# Tuning a minibinder against ParM

The target is the plasmid segregation protein ParM from Enterobacterales.

Target sequence: MLKIACDDGSTSVKLAWLENEKIVTHISPNSFKEGWNTEILSNNPVFNYLVDDKKYTFDIGSSSVIETTHVSYQYSALNRLAIHHALLTSGLLPQDIELTVTLPVTEFFTEDAQINEKNIQRKKENILKKVNINKGENFNIVNVMVMPESIPAVREVLIKDNISSLEHKHAFGVSIAAKALYF

Starting binder sequence: SLEEEIEALKKEIKTIRLEGIVEVVAHLLASGLSDEQQEEVLDSLEDKLREAKAIFRRSRASESVKELKELKKQMQAKMDEIMANAKKAVAAAQ

The two are predicted to dock like this:
Amino acid sequence: MLKIACDDGSTSVKLAWLENEKIVTHISPNSFKEGWNTEILSNNPVFNYLVDDKKYTFDIGSSSVIETTHVSYQYSALNRLAIHHALLTSGLLPQDIELTVTLPVTEFFTEDAQINEKNIQRKKENILKKVNINKGENFNIVNVMVMPESIPAVREVLIKDNISSLEHKHAFGVSIAAKALYF
Amino acid sequence: SLEEEIEALKKEIKTIRLEGIVEVVAHLLASGLSDEQQEEVLDSLEDKLREAKAIFRRSRASESVKELKELKKQMQAKMDEIMANAKKAVAAAQ
């Protein structure tokens, strides 16, 4: 089962995975609006979605693009949609995957600087809900791990070819972060 | 309002510490060091991490904008120092 690292930030989704021991990356902007674009006579690919009984479409440069810069975006249907859209435009064929995603540090930890298990679970449950594409097959996300957001952290893990041990790095990373907070 | 400024400053101080710790952990995870070596580096930072925790605790008890602005500067300097020490310890272990 393919393992994918996902930096699902407020303005874009950045994916990374291994192909033949080489890191491959993909970036997709969070540019969605409500409703569907017409599929007939379109010169460009059309990406129409049904998410939680609402219609969305991918639309670069529209003035109707939904804002994604609020903290609540991290737990929203639109975050889930943005991840699935990035997967569908990655060049990978739809398949079962394991995904590592991020939360802002202020959401990953409580006000008392403890691991916020409720927010982590809320993030996982949101991402595991279905996204229906109007045409074609979609990815099936089998398992989700959550790490605190840090652009250097995600980049360093991917660059040093440590993606193959993501489960271990997640468990160990959470353990030593907790130790650092506890001192 | 004054109360809003106080709460914003407390949140900023908390965020500086949390992000700093996550960045140190990320540096360790990407270092190529063994789990044992990463824990040894973290243990070497204990005194400085305790100082950062003390700054955080003082910020929670404060109701002074002047004090909170000073604690914010101290927290940023402390987390910068912790990261610099982490990088040095990683380099020495490699």
């Amino acid at each position: 089962m393919l393992k994918i690292a996902c930096d699902d930030g407020s303005t874009s989704v950045k994916l990374a995975w291994l192909e033949n021991e080489k890191i491959v990356t993909h970036i997709s902007p969070n540019s969605f609006k409500e409703g569907w674009n017409t599929e007939i006579l379109s010169n460009n690919p059309v990406f129409n979605y049904l998410v939680d009984d609402k219609k969305y479409t991918f639309d670069i440069g529209s003035s109707s693009v939904i804002e994604t810069t609020h903290v609540s975006y991290q737990y929203s249907a639109l975050n889930r949609l943005a991840i699935h859209h990035a997967l569908l435009t990655s060049g990978l064929l739809p398949q079962d995957i394991e995904l590592t995603v991020t939360l802002p540090v202020t959401e990953f930890f409580t006000e008392d600087a403890q691991i916020n298990e409720k927010n982590i679970q809320r993030k996982k449950e949101n991402i595991l809900k279905k996204v229906n594409i109007n045409k074609g097959e979609n990815f099936n996300i089998v398992n989700v791990m959550v790490m605190p957001e840090s652009i250097p952290a995600v980049r360093e893990v991917l660059i040093k070819d440590n993606i193959s041990s993501l489960e271990h790095k997640h468990a160990f990373g959470v353990s030593i972060a907790a130790k650092a907070l506890y001192f | 309002s004054l109360e809003e400024e106080i709460e914003a400053l407390k949140k900023e101080i908390k965020t500086i510490r949390l992000e700093g710790i996550v960045e140190v952990v990320a540096h360790l995870l990407a270092s190529g060091l063994s789990d044992e070596q990463q824990e040894e580096v973290l243990d070497s930072l204990e005194d400085k991490l305790r100082e950062a925790k003390a700054i955080f605790r003082r910020s929670r008890a404060s109701e002074s904008v002047k004090e909170l602005k000073e604690l914010k500067k101290q927290m940023q300097a402390k987390m910068d120092e912790i990261m610099a020490n982490a990088k040095k310890a990683v380099a020495a272990a490699q």

All structures and outcomes here are computed predictions, not measurements, and may not reflect real binding.

## The binder's first helix

Step 1. Does swapping the binder's Lys14 to Arg and Thr15 to Ile cost us anything in binding?

Result: No, predicted binding improves. Arg14 keeps lysine's contact with target Glu111 and adds hydrogen bonds to the target backbone at Thr106, Phe109 and Thr110, which suits arginine's broad, donor-rich tip. Ile15 rests on target Thr106, as threonine does. Either swap could be responsible, and both enter the parent sequence, the best design so far.

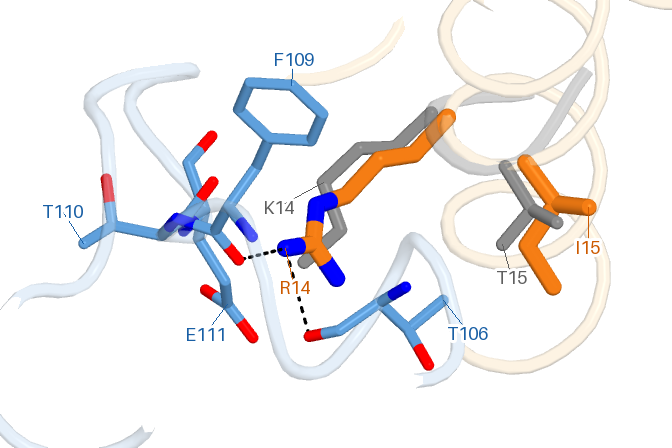
Lys14 to Arg and Thr15 to Ile near target Thr106, Phe109, Thr110 and Glu111, with old side chains gray, new ones orange and target residues blue. Only one of the repeated predictions is pictured each time, with dashes for its possible hydrogen bonds; a bond that most other predictions lack is treated as absent in the text.

Step 2. Do Arg14 to Asn and Val25 to Leu do anything to binding at all?

Result: Yes, they are predicted to weaken it. Asn14 seems too short to reach the target backbone that arginine bonds to. Leu25 stays on target Ile176 and Ala177 but leaves Gly173, and nearby nonpolar contacts also go, perhaps because the larger side chain pushes the helices apart.

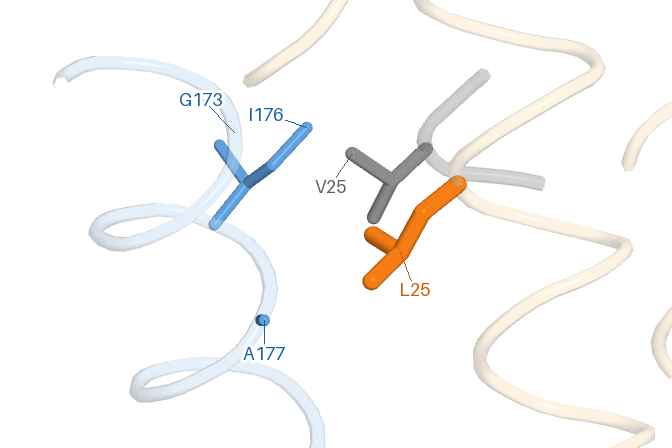
Val25 to Leu beside target Gly173, Ile176 and Ala177.

## Around the target's C-terminal helix

Step 3. Is the variant with Asp35 to Glu, Leu42 to His and Glu46 to Asp worth synthesizing for tighter binding?

Result: No, it is expected to bind worse. Glu35 lacks aspartate's hydrogen bond to target His168. His42 gains one to the backbone of target Ile176, but binder positions 42, 46 and 49 all lose target Phe183. Uncovering that ring may outweigh the new bond.

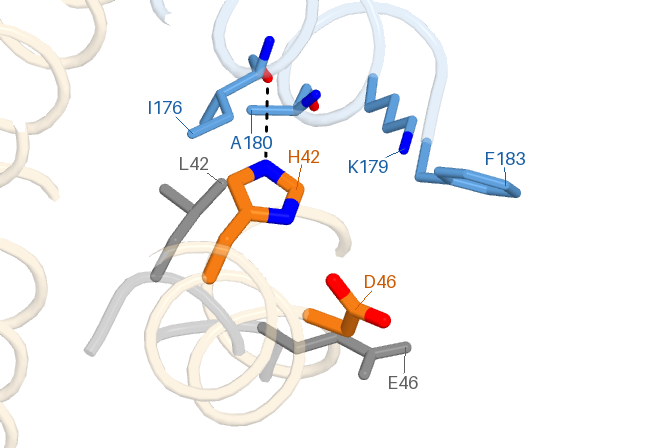
Leu42 to His and Glu46 to Asp with target Ile176, Lys179, Ala180 and Phe183.

Step 4. With Asp35 to Met and Leu42 to Phe, does the binder become less sticky toward the target?

Result: Yes, far less sticky in the prediction, with no reliable placement on the target. In the parent sequence, Asp35 hydrogen-bonds to target His168, and Leu42 nestles among target Ile176, Lys179, Ala180 and Phe183. Methionine probably forfeits that bond, and a rigid ring may fit poorly in leucine's place.

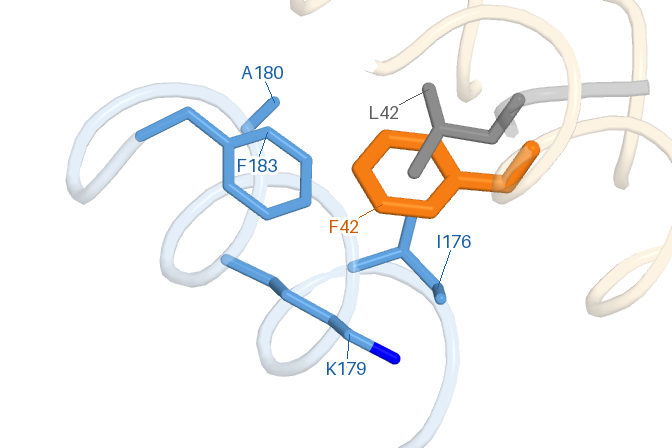
Leu42 to Phe among target Ile176, Lys179, Ala180 and Phe183.

Step 5. Are Glu39 to Phe, Leu49 to Phe and Phe56 to Met expected to increase affinity?

Result: No, a decrease is expected. Phe39 keeps target Phe172 and adds Lys179, Phe49 retains leucine's partners, and Met56 gives up a faint touch on target Glu111. Elsewhere, the salt bridge from binder Arg60 to target Asp112 disappears, as does the bond from binder Arg14 to target Thr106. The new rings may shift how the binder sits.

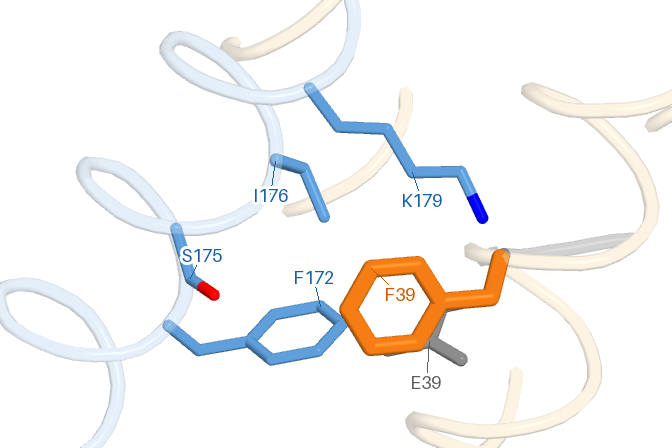
Glu39 to Phe near target Phe172, Ile176 and Lys179.

## Across the two binding helices

Step 6. Do Ala26 to Arg and Asp43 to Tyr compromise binding relative to the parent sequence?

Result: Yes, modelled binding suffers. Arg26 meets target Pro152, whereas alanine only grazes target Ala153. Tyr43 trades a salt bridge with target Lys179 for contact with Phe183. Binder Glu39 takes over that bridge, so the cost may lie elsewhere, such as binder Glu19 and Val22 leaving target Val105 and Pro148.

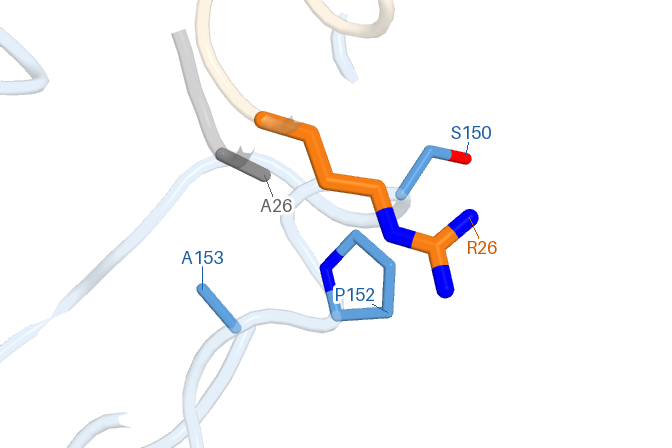
Ala26 to Arg beside target Ser150, Pro152 and Ala153.

Step 7. Do Arg14 to Asp, Arg17 to Ile and Gln38 to Val cost us any binding?

Result: Yes, the predicted loss is large, and the bound arrangement becomes uncertain. In the parent sequence, both arginines hydrogen-bond to the target backbone, Arg17 at target Leu181, while Gln38 lies against target Phe172. Neither new side chain at 14 or 17 can donate such bonds, and Asp14 may also repel target Glu111.

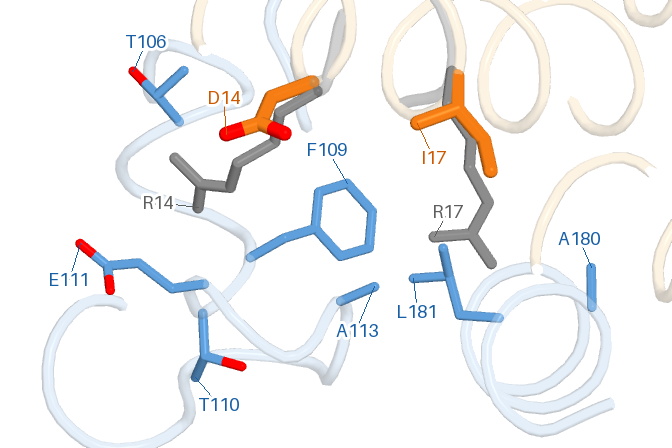
Arg14 to Asp and Arg17 to Ile with target Thr106, Phe109, Thr110, Glu111 and Leu181.

Step 8. Do Ile21 to Leu, Ala30 to Gln and Leu42 to Phe affect binding at all?

Result: Yes, they greatly weaken predicted binding, leaving no trustworthy complex to inspect. In the parent sequence, Ile21 sits on target Ala180 and Leu181, while Ala30 has no lasting partner. Phe42 also appears in the large loss of step 4, which makes it a suspect, though neither step tests it alone.

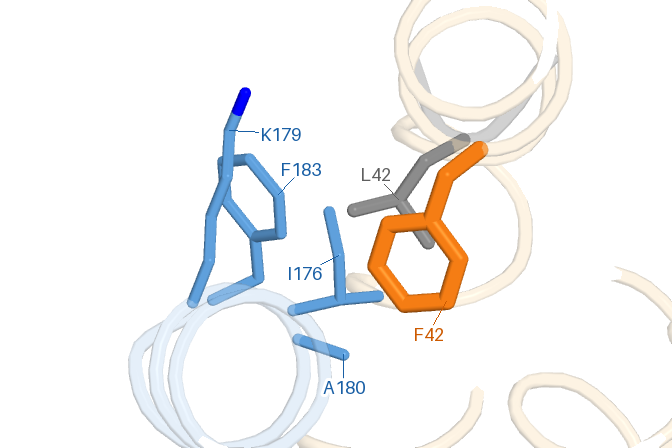
Leu42 to Phe against target Ile176, Lys179, Ala180 and Phe183.

Step 9. If my goal is tighter binding, is the variant with Glu19 to Gln, Asp35 to Met and Asp43 to Arg worth making?

Result: No, it is predicted to bind worse. Gln19 eases away from target Val105, and Met35 keeps target Phe172 but loses the bond to His168. Arg43 removes the salt bridge with target Lys179 and puts like charges near each other. The original acids seem better matched to these partners.

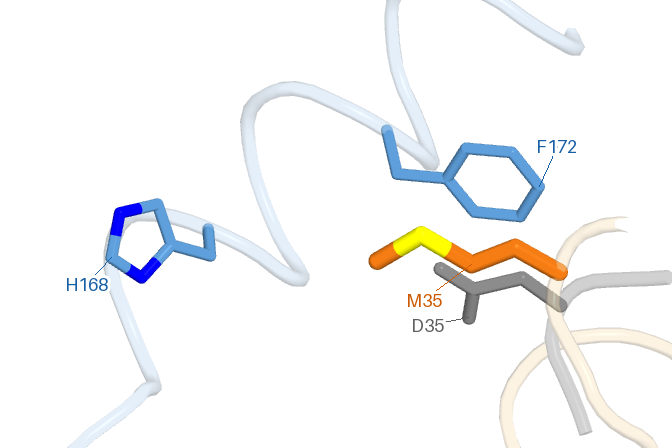
Asp35 to Met beside target His168 and Phe172.

Step 10. With Leu18 to Arg, Glu46 to Phe and Arg50 to Thr, does the binder lose stickiness?

Result: Yes, it is computed to be much less sticky, and its position on the target is unresolved. Arg18 would bring a charge to the nonpolar patch that leucine covers, target Val105 and Phe109. The other swaps replace residues that flank target Phe183, including the arginine that bonds to its backbone. Any of these could contribute.

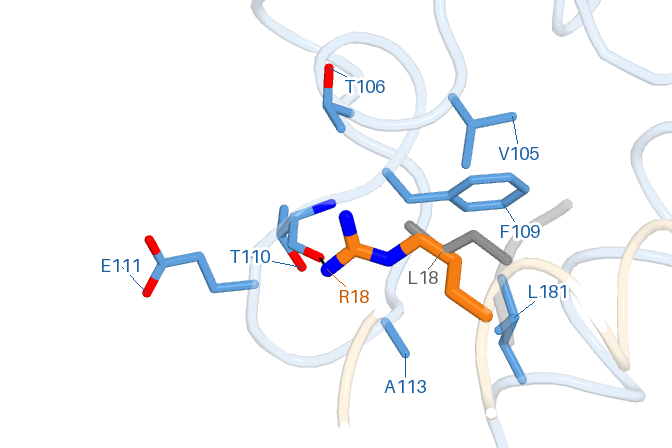
Leu18 to Arg near target Val105, Phe109 and Ala113.

## Between target Glu111 and Leu181

Step 11. Should we expect Arg14 to Lys and Arg17 to Asn to raise affinity?

Result: No, it is expected to fall. Lys14 forms a salt bridge with target Glu111 but lacks arginine's backbone hydrogen bonds. The shorter Asn17 no longer reaches target Leu181, and binder Ile21 leaves target Ala180. The new charge pair apparently cannot cover these losses.

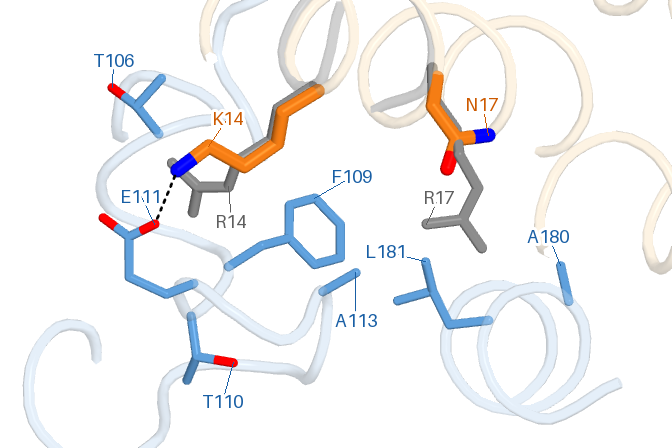
Arg14 to Lys and Arg17 to Asn with target Phe109, Glu111, Ala180 and Leu181.

Step 12. Do Arg17 to Tyr, Glu51 to Gln and Lys88 to Ala compromise binding relative to the parent sequence?

Result: No, they bring a large predicted improvement, and all three join the parent sequence. Tyr17 replaces a backbone hydrogen bond with contact against target Ala113 and Leu181, nonpolar surfaces that suit a ring. Binder Leu18 gains target Ala113, binder Phe56 gains target Asp112, and binder Lys53 bonds to the backbone of target Leu181, although binder Arg14 loses its backbone bonds. Positions 51 and 88 make no lasting target contact before or after, so Tyr17 is the likeliest cause, but it is not tested alone.

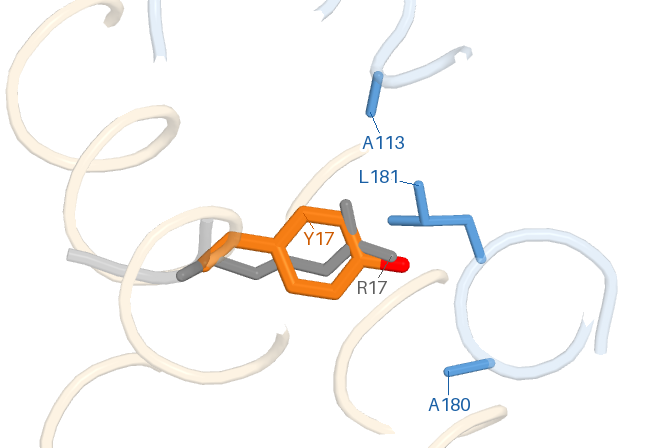
Arg17 to Tyr beside target Ala113, Ala180 and Leu181.

## The nonpolar center and its rim

Step 13. Do Leu18 to Ala and Leu42 to Ala cost us anything in binding?

Result: Yes, predicted binding drops sharply, and no dependable bound structure emerges. Leu18 covers target Val105, Phe109 and Ala113, while Leu42 spans target Ile176, Lys179, Ala180 and Phe183. Alanine's methyl group probably leaves these patches underfilled, though the share of each swap is unknown.

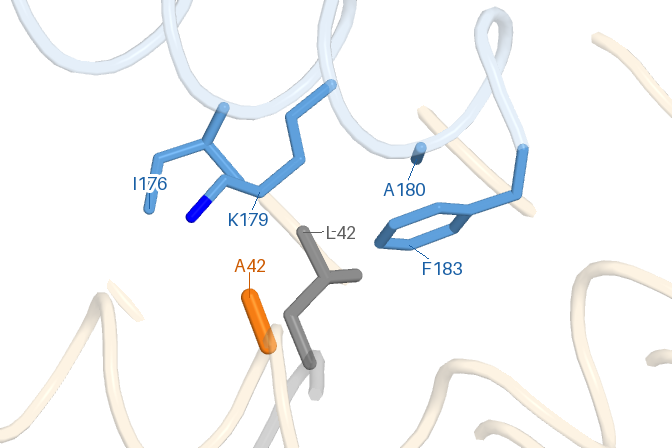
Leu42 to Ala among target Ile176, Lys179, Ala180 and Phe183.

Step 14. Do Lys53 to Tyr and Phe56 to Leu make any difference to binding?

Result: Yes, modelled binding is far weaker. Lys53 bonds to the target backbone at Leu181 and Tyr182 and leans on Phe183, whereas Tyr53 merely brushes target Asp112. Leu56 keeps only a trace of phenylalanine's contact with target Asp112 and Ala113. Binder Arg14 regains some backbone bonds, apparently too little to compensate.

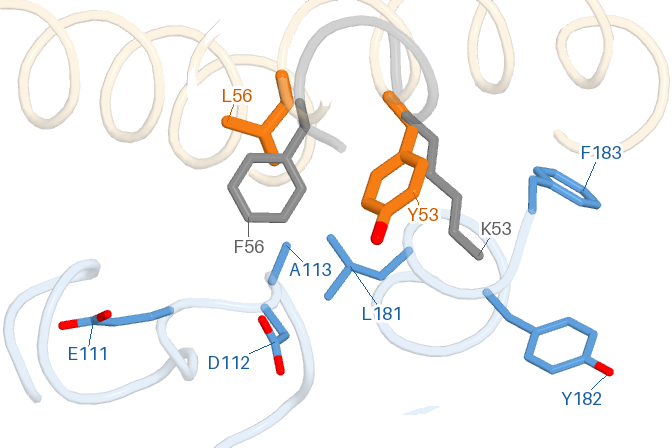
Lys53 to Tyr and Phe56 to Leu with target Asp112, Ala113, Leu181, Tyr182 and Phe183.

Step 15. Is the variant with Tyr17 to Ile and Ile21 to Tyr worth synthesizing for a tighter hold?

Result: No, it is predicted to bind far worse. Ile17 loses the ring's contacts with target Ala113 and Leu181. Tyr21 keeps isoleucine's partners, adds target Ala177 and bonds to the backbone of target Ile176. However, binder Val25 and Leu42 both shed contacts, suggesting that it crowds its neighbors.

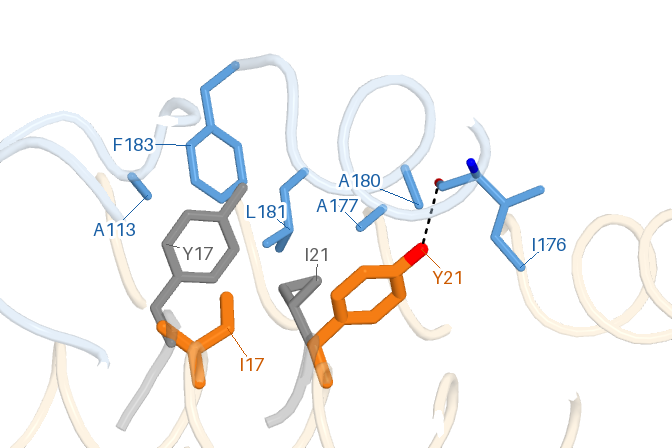
Tyr17 to Ile and Ile21 to Tyr near target Ala113, Ile176, Ala177 and Leu181.

Step 16. With Val25 to Ala and Leu28 to Asn, does the binder become less sticky?

Result: Yes, less sticky according to the prediction. Ala25 keeps target Ile176 and Ala177 but misses Gly173, and polar Asn28 only skims target Ile176, where leucine makes firm contact. Binder Tyr17 also slips off target Ala113. This face of the target helix seems to prefer fuller nonpolar cover.

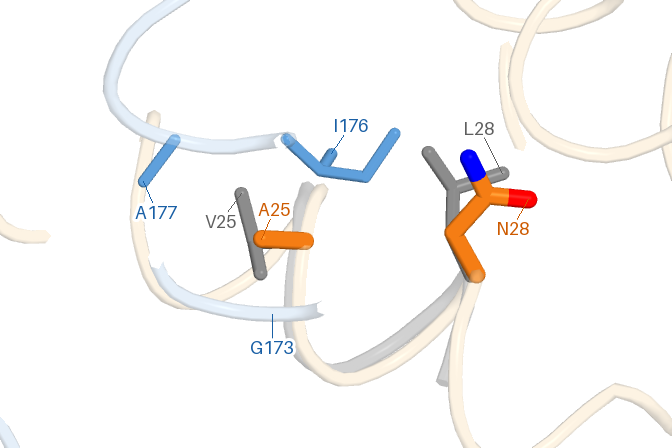
Val25 to Ala and Leu28 to Asn beside target Gly173, Ile176 and Ala177.

Step 17. Are Leu18 to Tyr, Gln38 to Ile and Arg60 to His expected to increase affinity?

Result: No, a large decrease is expected. Tyr18 adds backbone hydrogen bonds to target Thr110 and Ala113, and Ile38 reaches target Ile176 as well as Phe172. But His60 loses arginine's salt bridge with target Asp112 and its backbone bond to target Glu111, and binder Tyr17 leaves target Ala113. Those losses may matter more than the gains.

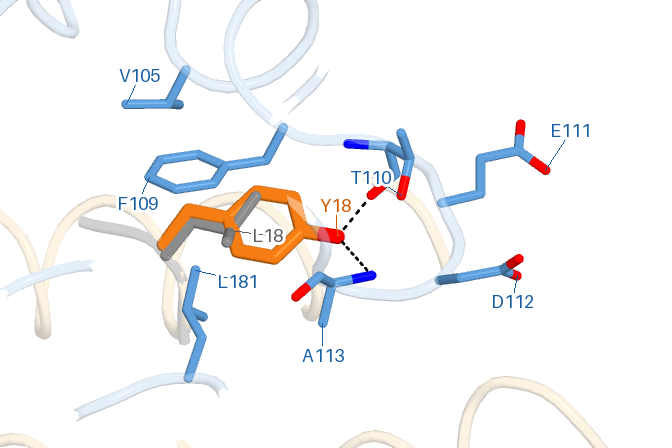
Leu18 to Tyr with target Val105, Phe109, Thr110, Ala113 and Leu181.

Step 18. Do Leu29 to Ile, Gln38 to Phe and Leu42 to Trp compromise binding relative to the parent sequence?

Result: Yes, computed binding is weaker. Ile29 loosens leucine's contact with target Gly173, while Phe38 keeps target Phe172 and adds Ile176. Trp42 loses target Lys179 and Phe183, and binder Tyr17, Ile21 and Val25 also give up contacts. The bulky rings may prop the interface open.

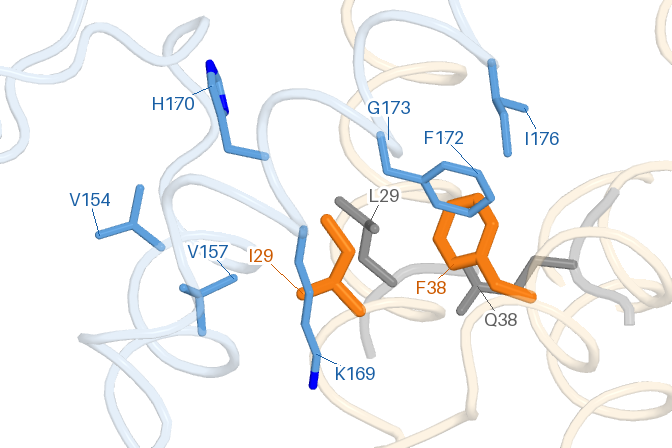
Leu29 to Ile and Gln38 to Phe near target Val157, Lys169, Phe172, Gly173 and Ile176.

## The whole interface

The best design comes from step 12 and is predicted to bind far better than the start. It carries Lys14 to Arg, Thr15 to Ile, Arg17 to Tyr, Glu51 to Gln and Lys88 to Ala.

Final binder sequence: SLEEEIEALKKEIRIIYLEGIVEVVAHLLASGLSDEQQEEVLDSLEDKLRQAKAIFRRSRASESVKELKELKKQMQAKMDEIMANAKAAVAAAQ

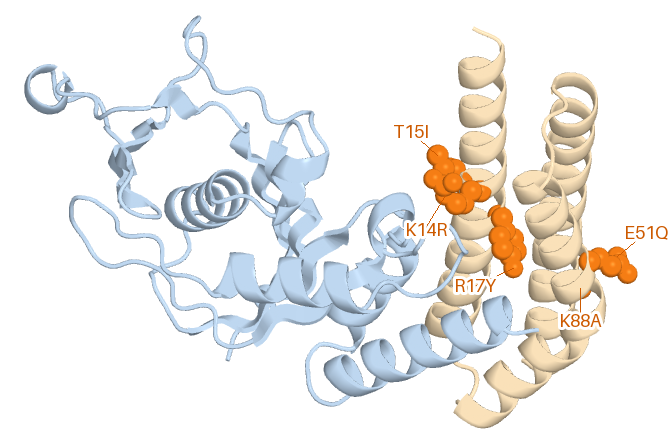
The final complex, with the target pale blue, the binder pale orange and side chains that differ from the start shown as orange spheres.

What does ParM want from a binder? Every step combines swaps, so preferences at single positions are inferences. At the center, the predictions favor medium-sized aliphatic side chains: binder Leu18 on target Val105 and Phe109, and binder Ile21, Val25, Leu28, Leu29 and Leu42 along the target helix from Gly173 to Leu181. They also favor tyrosine at binder position 17, bridging target Ala113 and Leu181.

At the rim, they favor matched polar partners: binder Asp35 for target His168, binder Asp43 for target Lys179, and binder Arg60 for target Asp112. Long hydrogen-bond donors, binder Arg50 and Lys53, suit the target backbone from Leu181 to Phe183.

The predictions argue against shrinking or charging the central leucines, placing rings at binder positions 18, 21 or 42, and removing the rim's polar partners. An added contact is not enough in itself, since several variants gain one, lose others nearby and are predicted to bind worse.